An isoleucine on a loop of the target, a putative lipoprotein from Pseudomonadota, is surrounded by aromatic and aliphatic side chains from both chains of the starting antibody Fv. All binding effects described here come from a model's assessment of predicted interfaces, so structures and outcomes alike are computed rather than measured.

Target sequence: MRFTSIVAVCTSLILSGCGAWQAVSDTTVNATKAVFYKQVKVLNVDFKARDSLNPDEKQKPLSVVVRVYQLKDRKAFDTATYNDLLKNDKTVLAQDLLDSHGLVLNPGGAASLSQSMQADTQYVAVAVFFRDATIDANWRRVVAKKSLSADDPLKFELFDNELIAATDVPQERPNK

Starting Fv: VH: EVQLQESGPSLVKPSQTLSLTCSVTGVKVSERRSNWIRKFPGNKFEYMGYIDPLDEIVYNPSLKSRISFTRDTSKNQFYLKLNSVTTEDTATYYCAINSFKIWGAGTTVTVSS VL: DVVMTQSPVSLPVSLGDQASISCRSSQSLEDKSGNNLLHWFLQKPGQSPKLLIYKASNRFSGVPDRFSGSGSGTDFTFKISRVEAEDLGVYFCFQSLYWPRTFGGGTKLEIK

Folding the sequences together gives this model.
Amino acid sequence: MRFTSIVAVCTSLILSGCGAWQAVSDTTVNATKAVFYKQVKVLNVDFKARDSLNPDEKQKPLSVVVRVYQLKDRKAFDTATYNDLLKNDKTVLAQDLLDSHGLVLNPGGAASLSQSMQADTQYVAVAVFFRDATIDANWRRVVAKKSLSADDPLKFELFDNELIAATDVPQERPNK
Amino acid sequence: EVQLQESGPSLVKPSQTLSLTCSVTGVKVSERRSNWIRKFPGNKFEYMGYIDPLDEIVYNPSLKSRISFTRDTSKNQFYLKLNSVTTEDTATYYCAINSFKIWGAGTTVTVSS
Amino acid sequence: DVVMTQSPVSLPVSLGDQASISCRSSQSLEDKSGNNLLHWFLQKPGQSPKLLIYKASNRFSGVPDRFSGSGSGTDFTFKISRVEAEDLGVYFCFQSLYWPRTFGGGTKLEIK
């Protein structure tokens, strides 16, 4: 009988069983929520670059520095200038900064980051230091930790001077 | 060297569809955001929209009902179609890439009976 | 749409003069990072537009240092410290913060 094992499990867990049975009921709801929203203990970020990455004035593709931050709060990051983050990120981010990791992304290349999620992390921030920060330069992105998936990496694509989250609607529209 | 060249008719009758081609050399159109801009008589520019490497297409809302962008990566070209033209669509049409750093020479289109 | 108002419409100068062009936007062009997404182009006679200044004050690669931009929010200024003959043409401001992106009406720099 398919329900005999449930009854047997409940019987074998009498002292922890009521708590385990309530925990199983609460755990089932929480496990469903955890599958959708939580259980992100490892920060996984994937970057994929097109051949056109970070071109110079002769249109030669160049490598680019990428930095990934774990933050308690996003305000210092959002208000920092390109040069503040490039030259003084630790000072500018100060107490908001929980973790920092840099990598170099080559034209046509890919890179992955796998780091432990810090306990107090609320936001994951990405900055890409494109050589030519011009009109269309989307050089940074912030993602709330609560919007991350435990099973799917946070994915970005890079082309020209732009950083695009592959899992989002590709183009943020300016406010009307 | 990177070059863009617009091509298409110089004269179109009202109510017809204007079709323009931007031919790209020196870089791949699949790797760049591709833009269309037009300049009306009297030095008034209008940004028409773009198609990007992720196949996102964004139009100026004023044109959204009449305009479409496509591209052909094997020919290294991208295209503009503008339906139901009127004399108000008379302009010089430009294509541009690389965050407006590289423009075509422009092609003048007159809409007239 | 964000309205971009340039003044003057025409700017007659003598070679060697300083030139100053104003651009005012109907909305602040400052983004979340404090960048002002206001840019300046020059279209010389018979040519396509060329980018001169991006994000209010940054000279594009290869642009002479006699060209400068300043301003923030809604009020922006483009200056040429010493006008040369090759600087003649129509100057446009352009905003990229709000969709659709919009241009100013242009300022024609011409000889007196």

Binder residues are marked HC (heavy chain) or LC (light chain) and numbered sequentially along each chain. Unmarked residues belong to the target, including that isoleucine, I135. Each trial is compared with the parent sequence, the best design up to that point.

Trial 1 changes S to D at LC position 33, in CDR-L1, and the complex is predicted to form about as readily as before. The serine hydrogen bonds to R140 and the backbone of D78. The aspartate instead forms a salt bridge with R140 and both contacts and hydrogen bonds to W139. One set of polar interactions seems to replace another of similar value, and the parent sequence is kept.

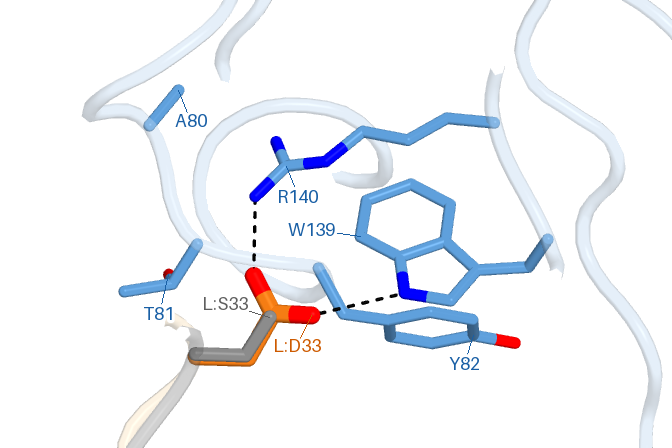
S to D at LC position 33 near W139 and R140, with the old binder laid onto the new pose; in close-ups the old side chain is gray, the new one orange and target residues blue. Only one of the repeated predictions is pictured each time, with dashes for its possible hydrogen bonds; the discussion ignores those that don't recur across predictions.

In trial 2, E to K at HC position 31, in CDR-H1, appears to impair predicted binding severely. The glutamate lies against R50, D51 and S52, hydrogen bonding to S52 and to the backbone of D51 and S52. Lysine might seem a better neighbor for the acidic D51, but the variant has no reliable pose and is dropped. A carboxylate can accept hydrogen bonds from backbone amides, which lysine cannot, and this probably outweighs the nearby like charge.

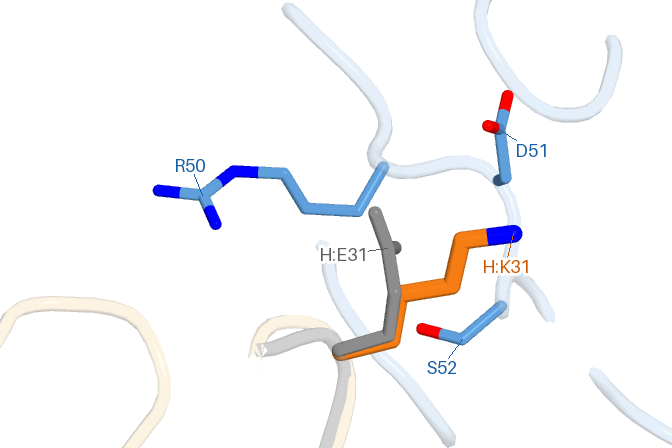
E to K at HC position 31 beside R50, D51 and S52, with the variant laid onto the earlier design's pose.

Trial 3 combines E to R at HC position 31 with Y to N at HC position 50, and predicted binding falls sharply. The tyrosine, in CDR-H2, has no consistent target contact, and the model cannot place the variant with confidence. Arginine also lacks the carboxylate, which may suffice to explain the result, although the two mutations are not separated. Neither is retained.

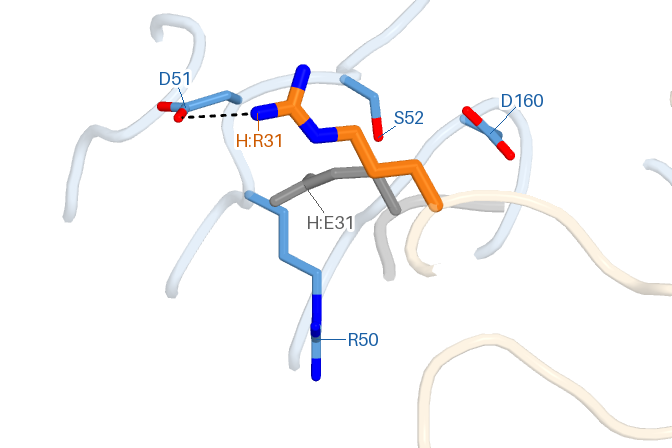
E to R at HC position 31, shown with R50, D51, S52 and D160.

Trial 4 makes S to A at LC position 96, in CDR-L3, and is probably looser than the parent sequence in the model. The serine only grazes I135 and P174, and the alanine likewise grazes I135 and D136. Elsewhere contacts are both gained and lost, much as in trial 1, so they offer no clear explanation. The serine stays.

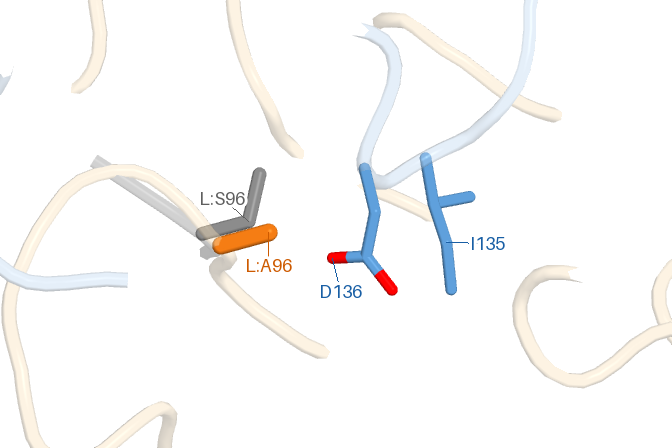
S to A at LC position 96, next to I135 and D136.

In trial 5, the variant with D to N at HC position 52 is predicted to engage the target more strongly than the parent sequence. Both side chains rest against F159 from CDR-H2, and the only other change is a lost salt bridge between HC R33 and D136. The contacts do not account for the gain, but a neutral amide plausibly suits an aromatic neighbor flanked by E157, D160 and E162 better than a carboxylate does. This variant becomes the parent sequence.

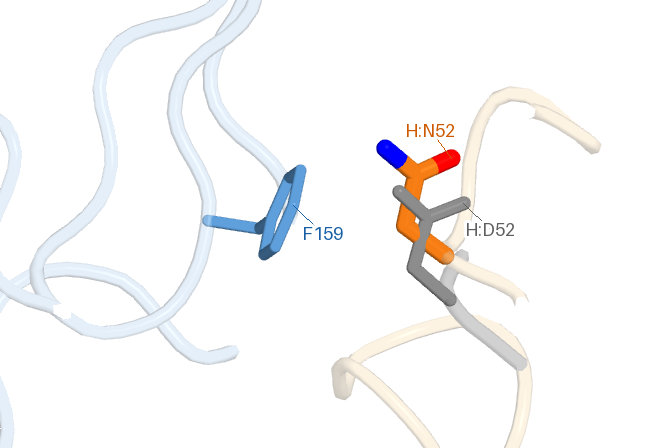
D to N at HC position 52, shown with F159.

When trial 6 introduces S to V at LC position 33, predicted binding is weakened. In the current parent sequence the serine hydrogen bonds to R140 and the backbone of D78 and A80, whereas valine only leans on D78. HC N52 also loses F159, and HC E31 loses a hydrogen bond to S52. A branched, nonpolar side chain may fit this polar spot poorly, and the mutation is discarded.

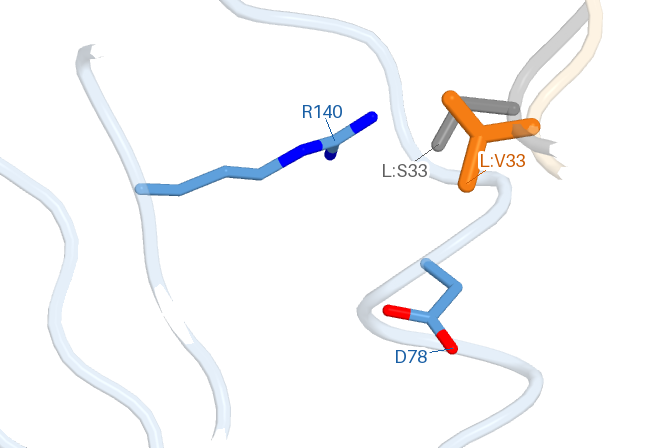
S to V at LC position 33 near D78 and R140, with the old binder laid onto the new pose.

If the binder takes H to Q at LC position 39, as in trial 7, the complex is expected to form less readily. Glutamine preserves this CDR-L1 contact with I135, but the framework residues LC F41 and LC L51 lose theirs, while HC S99 gains a hydrogen bond to D136. The flat histidine ring may make a better wall for the isoleucine pocket than a flexible amide, and it is kept.

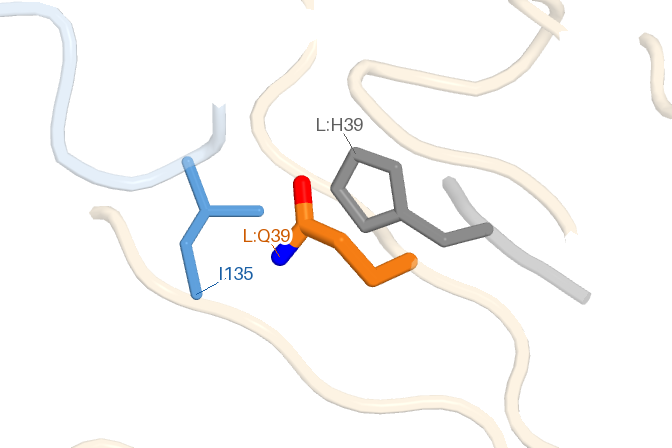
H to Q at LC position 39, beside I135.

In trial 8, R to I at LC position 101, in CDR-L3, appears to have little effect on predicted binding. The arginine's salt bridge with D136 gives way to a glancing contact with N175, and LC K32 gains contact with D78. LC F41 and LC L51 again lose I135, so that loss alone is unlikely to explain trial 7. The salt bridge seems dispensable here, but with no gain the parent sequence stands.

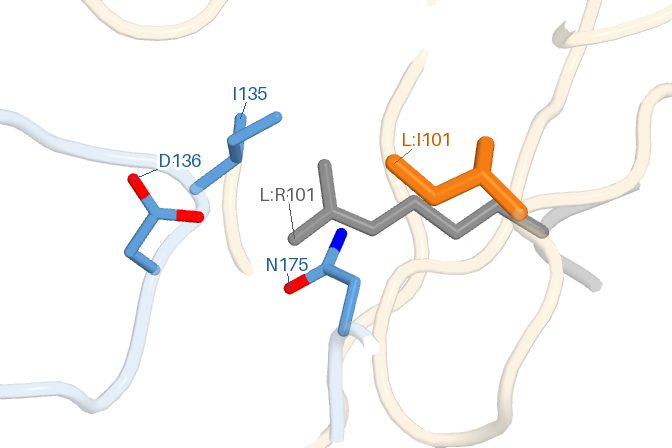
R to I at LC position 101, shown with I135, D136 and N175.

Trial 9 changes E to L at HC position 31, and predicted binding drops steeply. No dependable pose emerges, and the mutation is rejected. Because leucine is uncharged, the earlier losses at this position cannot be put down to positive charge alone. All three replacements remove the carboxylate, pointing to its hydrogen bonds with the D51–S52 loop as the likely requirement.

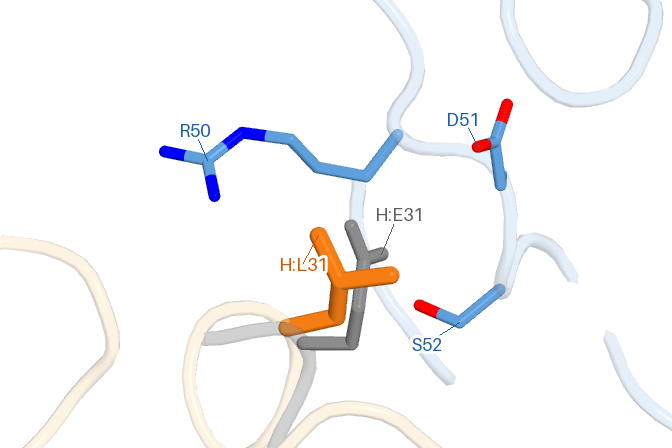
E to L at HC position 31, beside R50, D51 and S52.

Trial 10 pairs S to W at HC position 30 with S to Y at HC position 99, and is modelled as probably looser than the parent sequence. Position 30 loses its backbone hydrogen bond to R50, which the tryptophan only brushes. In CDR-H3, HC S99 hydrogen bonds to T134 and the backbone of I135 and D136, while the tyrosine lies against D136, N161 and E162 and hydrogen bonds to E162. HC F100 also loses I135, although HC K28 gains a salt bridge with D51. Added bulk may disturb the close approach to these loops, but either mutation could be responsible, and both are dropped.

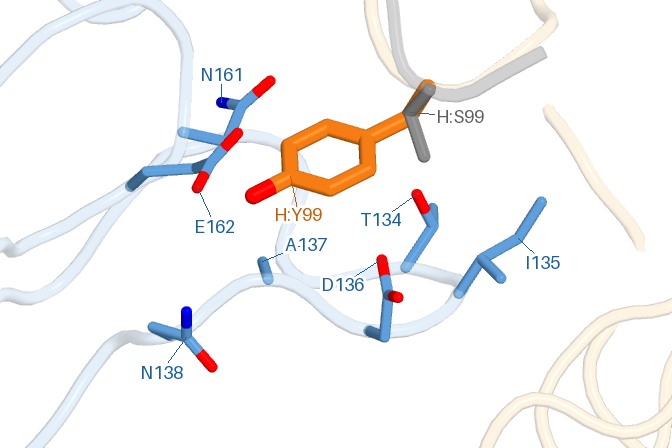
S to Y at HC position 99, shown with T134, I135, D136, N161 and E162.

In trial 11, the variant with S to A at LC position 33 and Y to L at LC position 54 engages the target more strongly in the prediction. Alanine gives up the serine's hydrogen bonds and sits lightly against D78 through T81 and R140. At framework position 54, leucine forgoes the tyrosine's hydrogen bond to the A133 backbone, keeps contact with A133 and T134, and adds I135. HC R33 regains its salt bridge with D136. Fuller enclosure of I135 is a plausible cause, though neither mutation is tested alone. The result also suggests that valine's cost at LC position 33 reflects its shape more than lost hydrogen bonds. Both mutations enter the parent sequence.

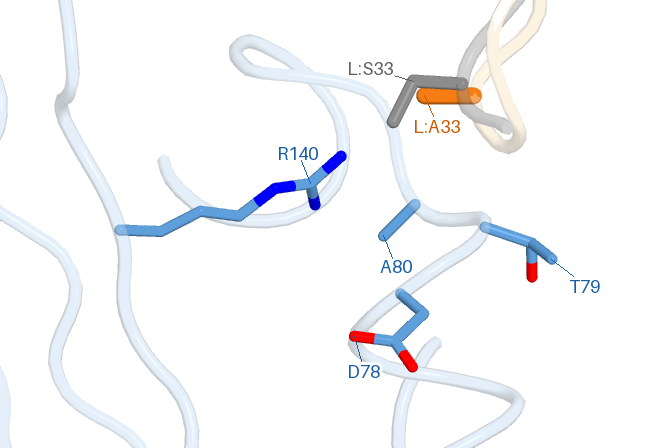
S to A at LC position 33, near D78, T79, A80 and R140.

When trial 12 introduces N to G at HC position 52 and F to W at HC position 100, predicted binding is greatly weakened. The asparagine contacts F159 and the phenylalanine, in CDR-H3, contacts I135, but the variant yields no trustworthy pose. Glycine may leave F159 unsupported, or tryptophan may overfill the space around I135. The trial cannot distinguish these possibilities, and neither mutation is kept.

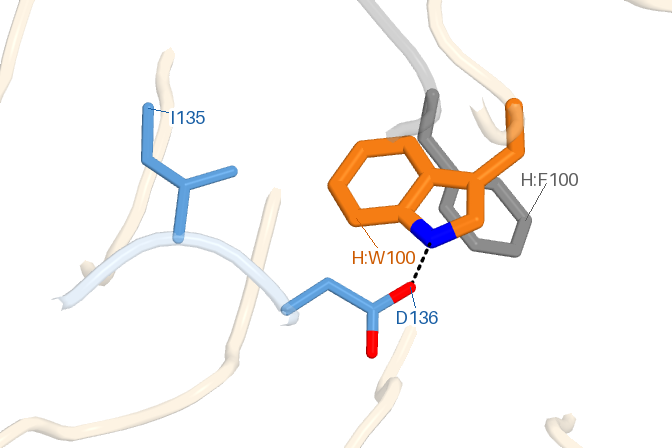
F to W at HC position 100, beside I135 and D136.

With L to N at HC position 54 and K to S at LC position 32, the trial 13 complex is expected to form less readily. The CDR-H2 leucine spans E157, F159, I164 and A166, whereas asparagine reaches only I164. In CDR-L1, the lysine's contact with D78 becomes a serine hydrogen bond to its backbone. HC S30 also loses its hydrogen bond to R50. Reduced coverage of a largely hydrophobic patch is a reasonable explanation, though the lysine may matter too. The parent sequence is unchanged.

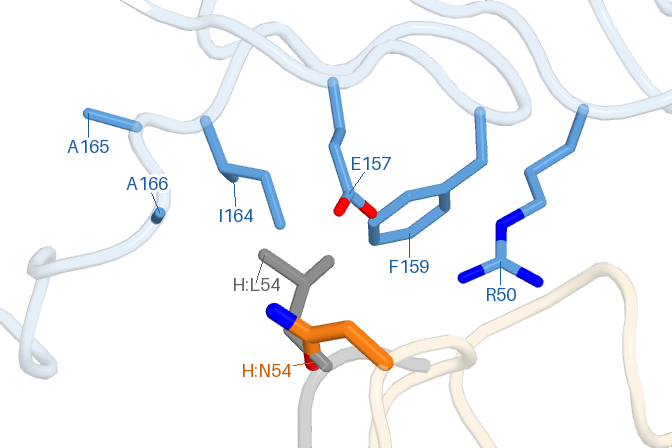
L to N at HC position 54, shown with R50, E157, F159, I164 and A166.

In trial 14, K to N at LC position 55, in CDR-L2, appears to improve predicted binding. Both side chains make only marginal contact with A133, and no other contact changes, so the contacts leave the gain unexplained. The mutation is carried forward.

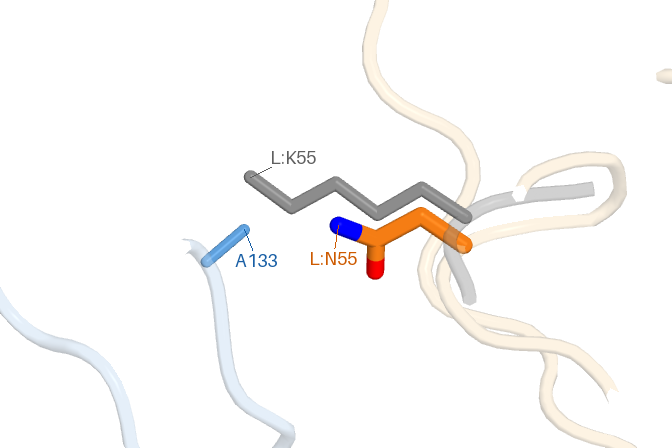
K to N at LC position 55, near A133.

The best design overall carries D to N at HC position 52 and, in the LC, S to A at position 33, Y to L at position 54 and K to N at position 55. Its interface is modelled with confidence, and it is predicted to bind far better than the starting Fv.

Final Fv: VH: EVQLQESGPSLVKPSQTLSLTCSVTGVKVSERRSNWIRKFPGNKFEYMGYINPLDEIVYNPSLKSRISFTRDTSKNQFYLKLNSVTTEDTATYYCAINSFKIWGAGTTVTVSS VL: DVVMTQSPVSLPVSLGDQASISCRSSQSLEDKAGNNLLHWFLQKPGQSPKLLILNASNRFSGVPDRFSGSGSGTDFTFKISRVEAEDLGVYFCFQSLYWPRTFGGGTKLEIK

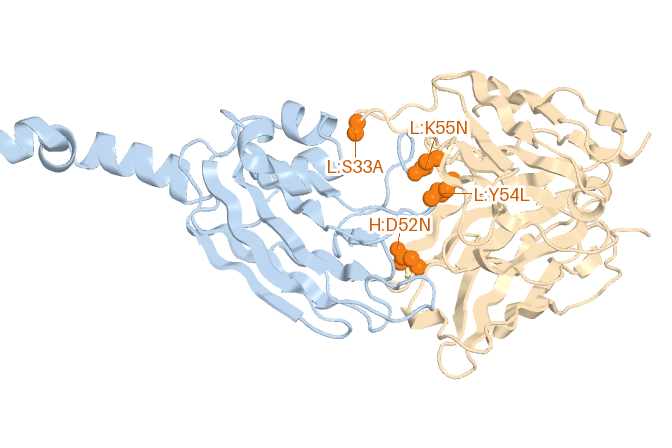
The whole final complex, with the target pale blue, the binder pale orange and side chains that differ from the start as orange spheres.

Against this target, the predictions favor a glutamate at HC position 31 to hydrogen bond with the D51–S52 backbone, and a largely nonpolar pocket for I135 built from HC F100 and LC H39, F41, L51, L54 and F94. The F159 patch appears to suit a neutral amide at HC position 52 and a leucine at HC position 54. The favored designs keep small residues at HC positions 30 and 99 and LC position 33, with serine preferred at LC position 96 and asparagine at LC position 55. Salt bridges to R140 and D136 show no clear benefit in themselves. The predictions weigh most heavily against replacing HC E31, and also against valine at LC position 33 and glutamine at LC position 39. Larger aromatics near the I135 loop are disfavored too, though that evidence comes only from paired mutations.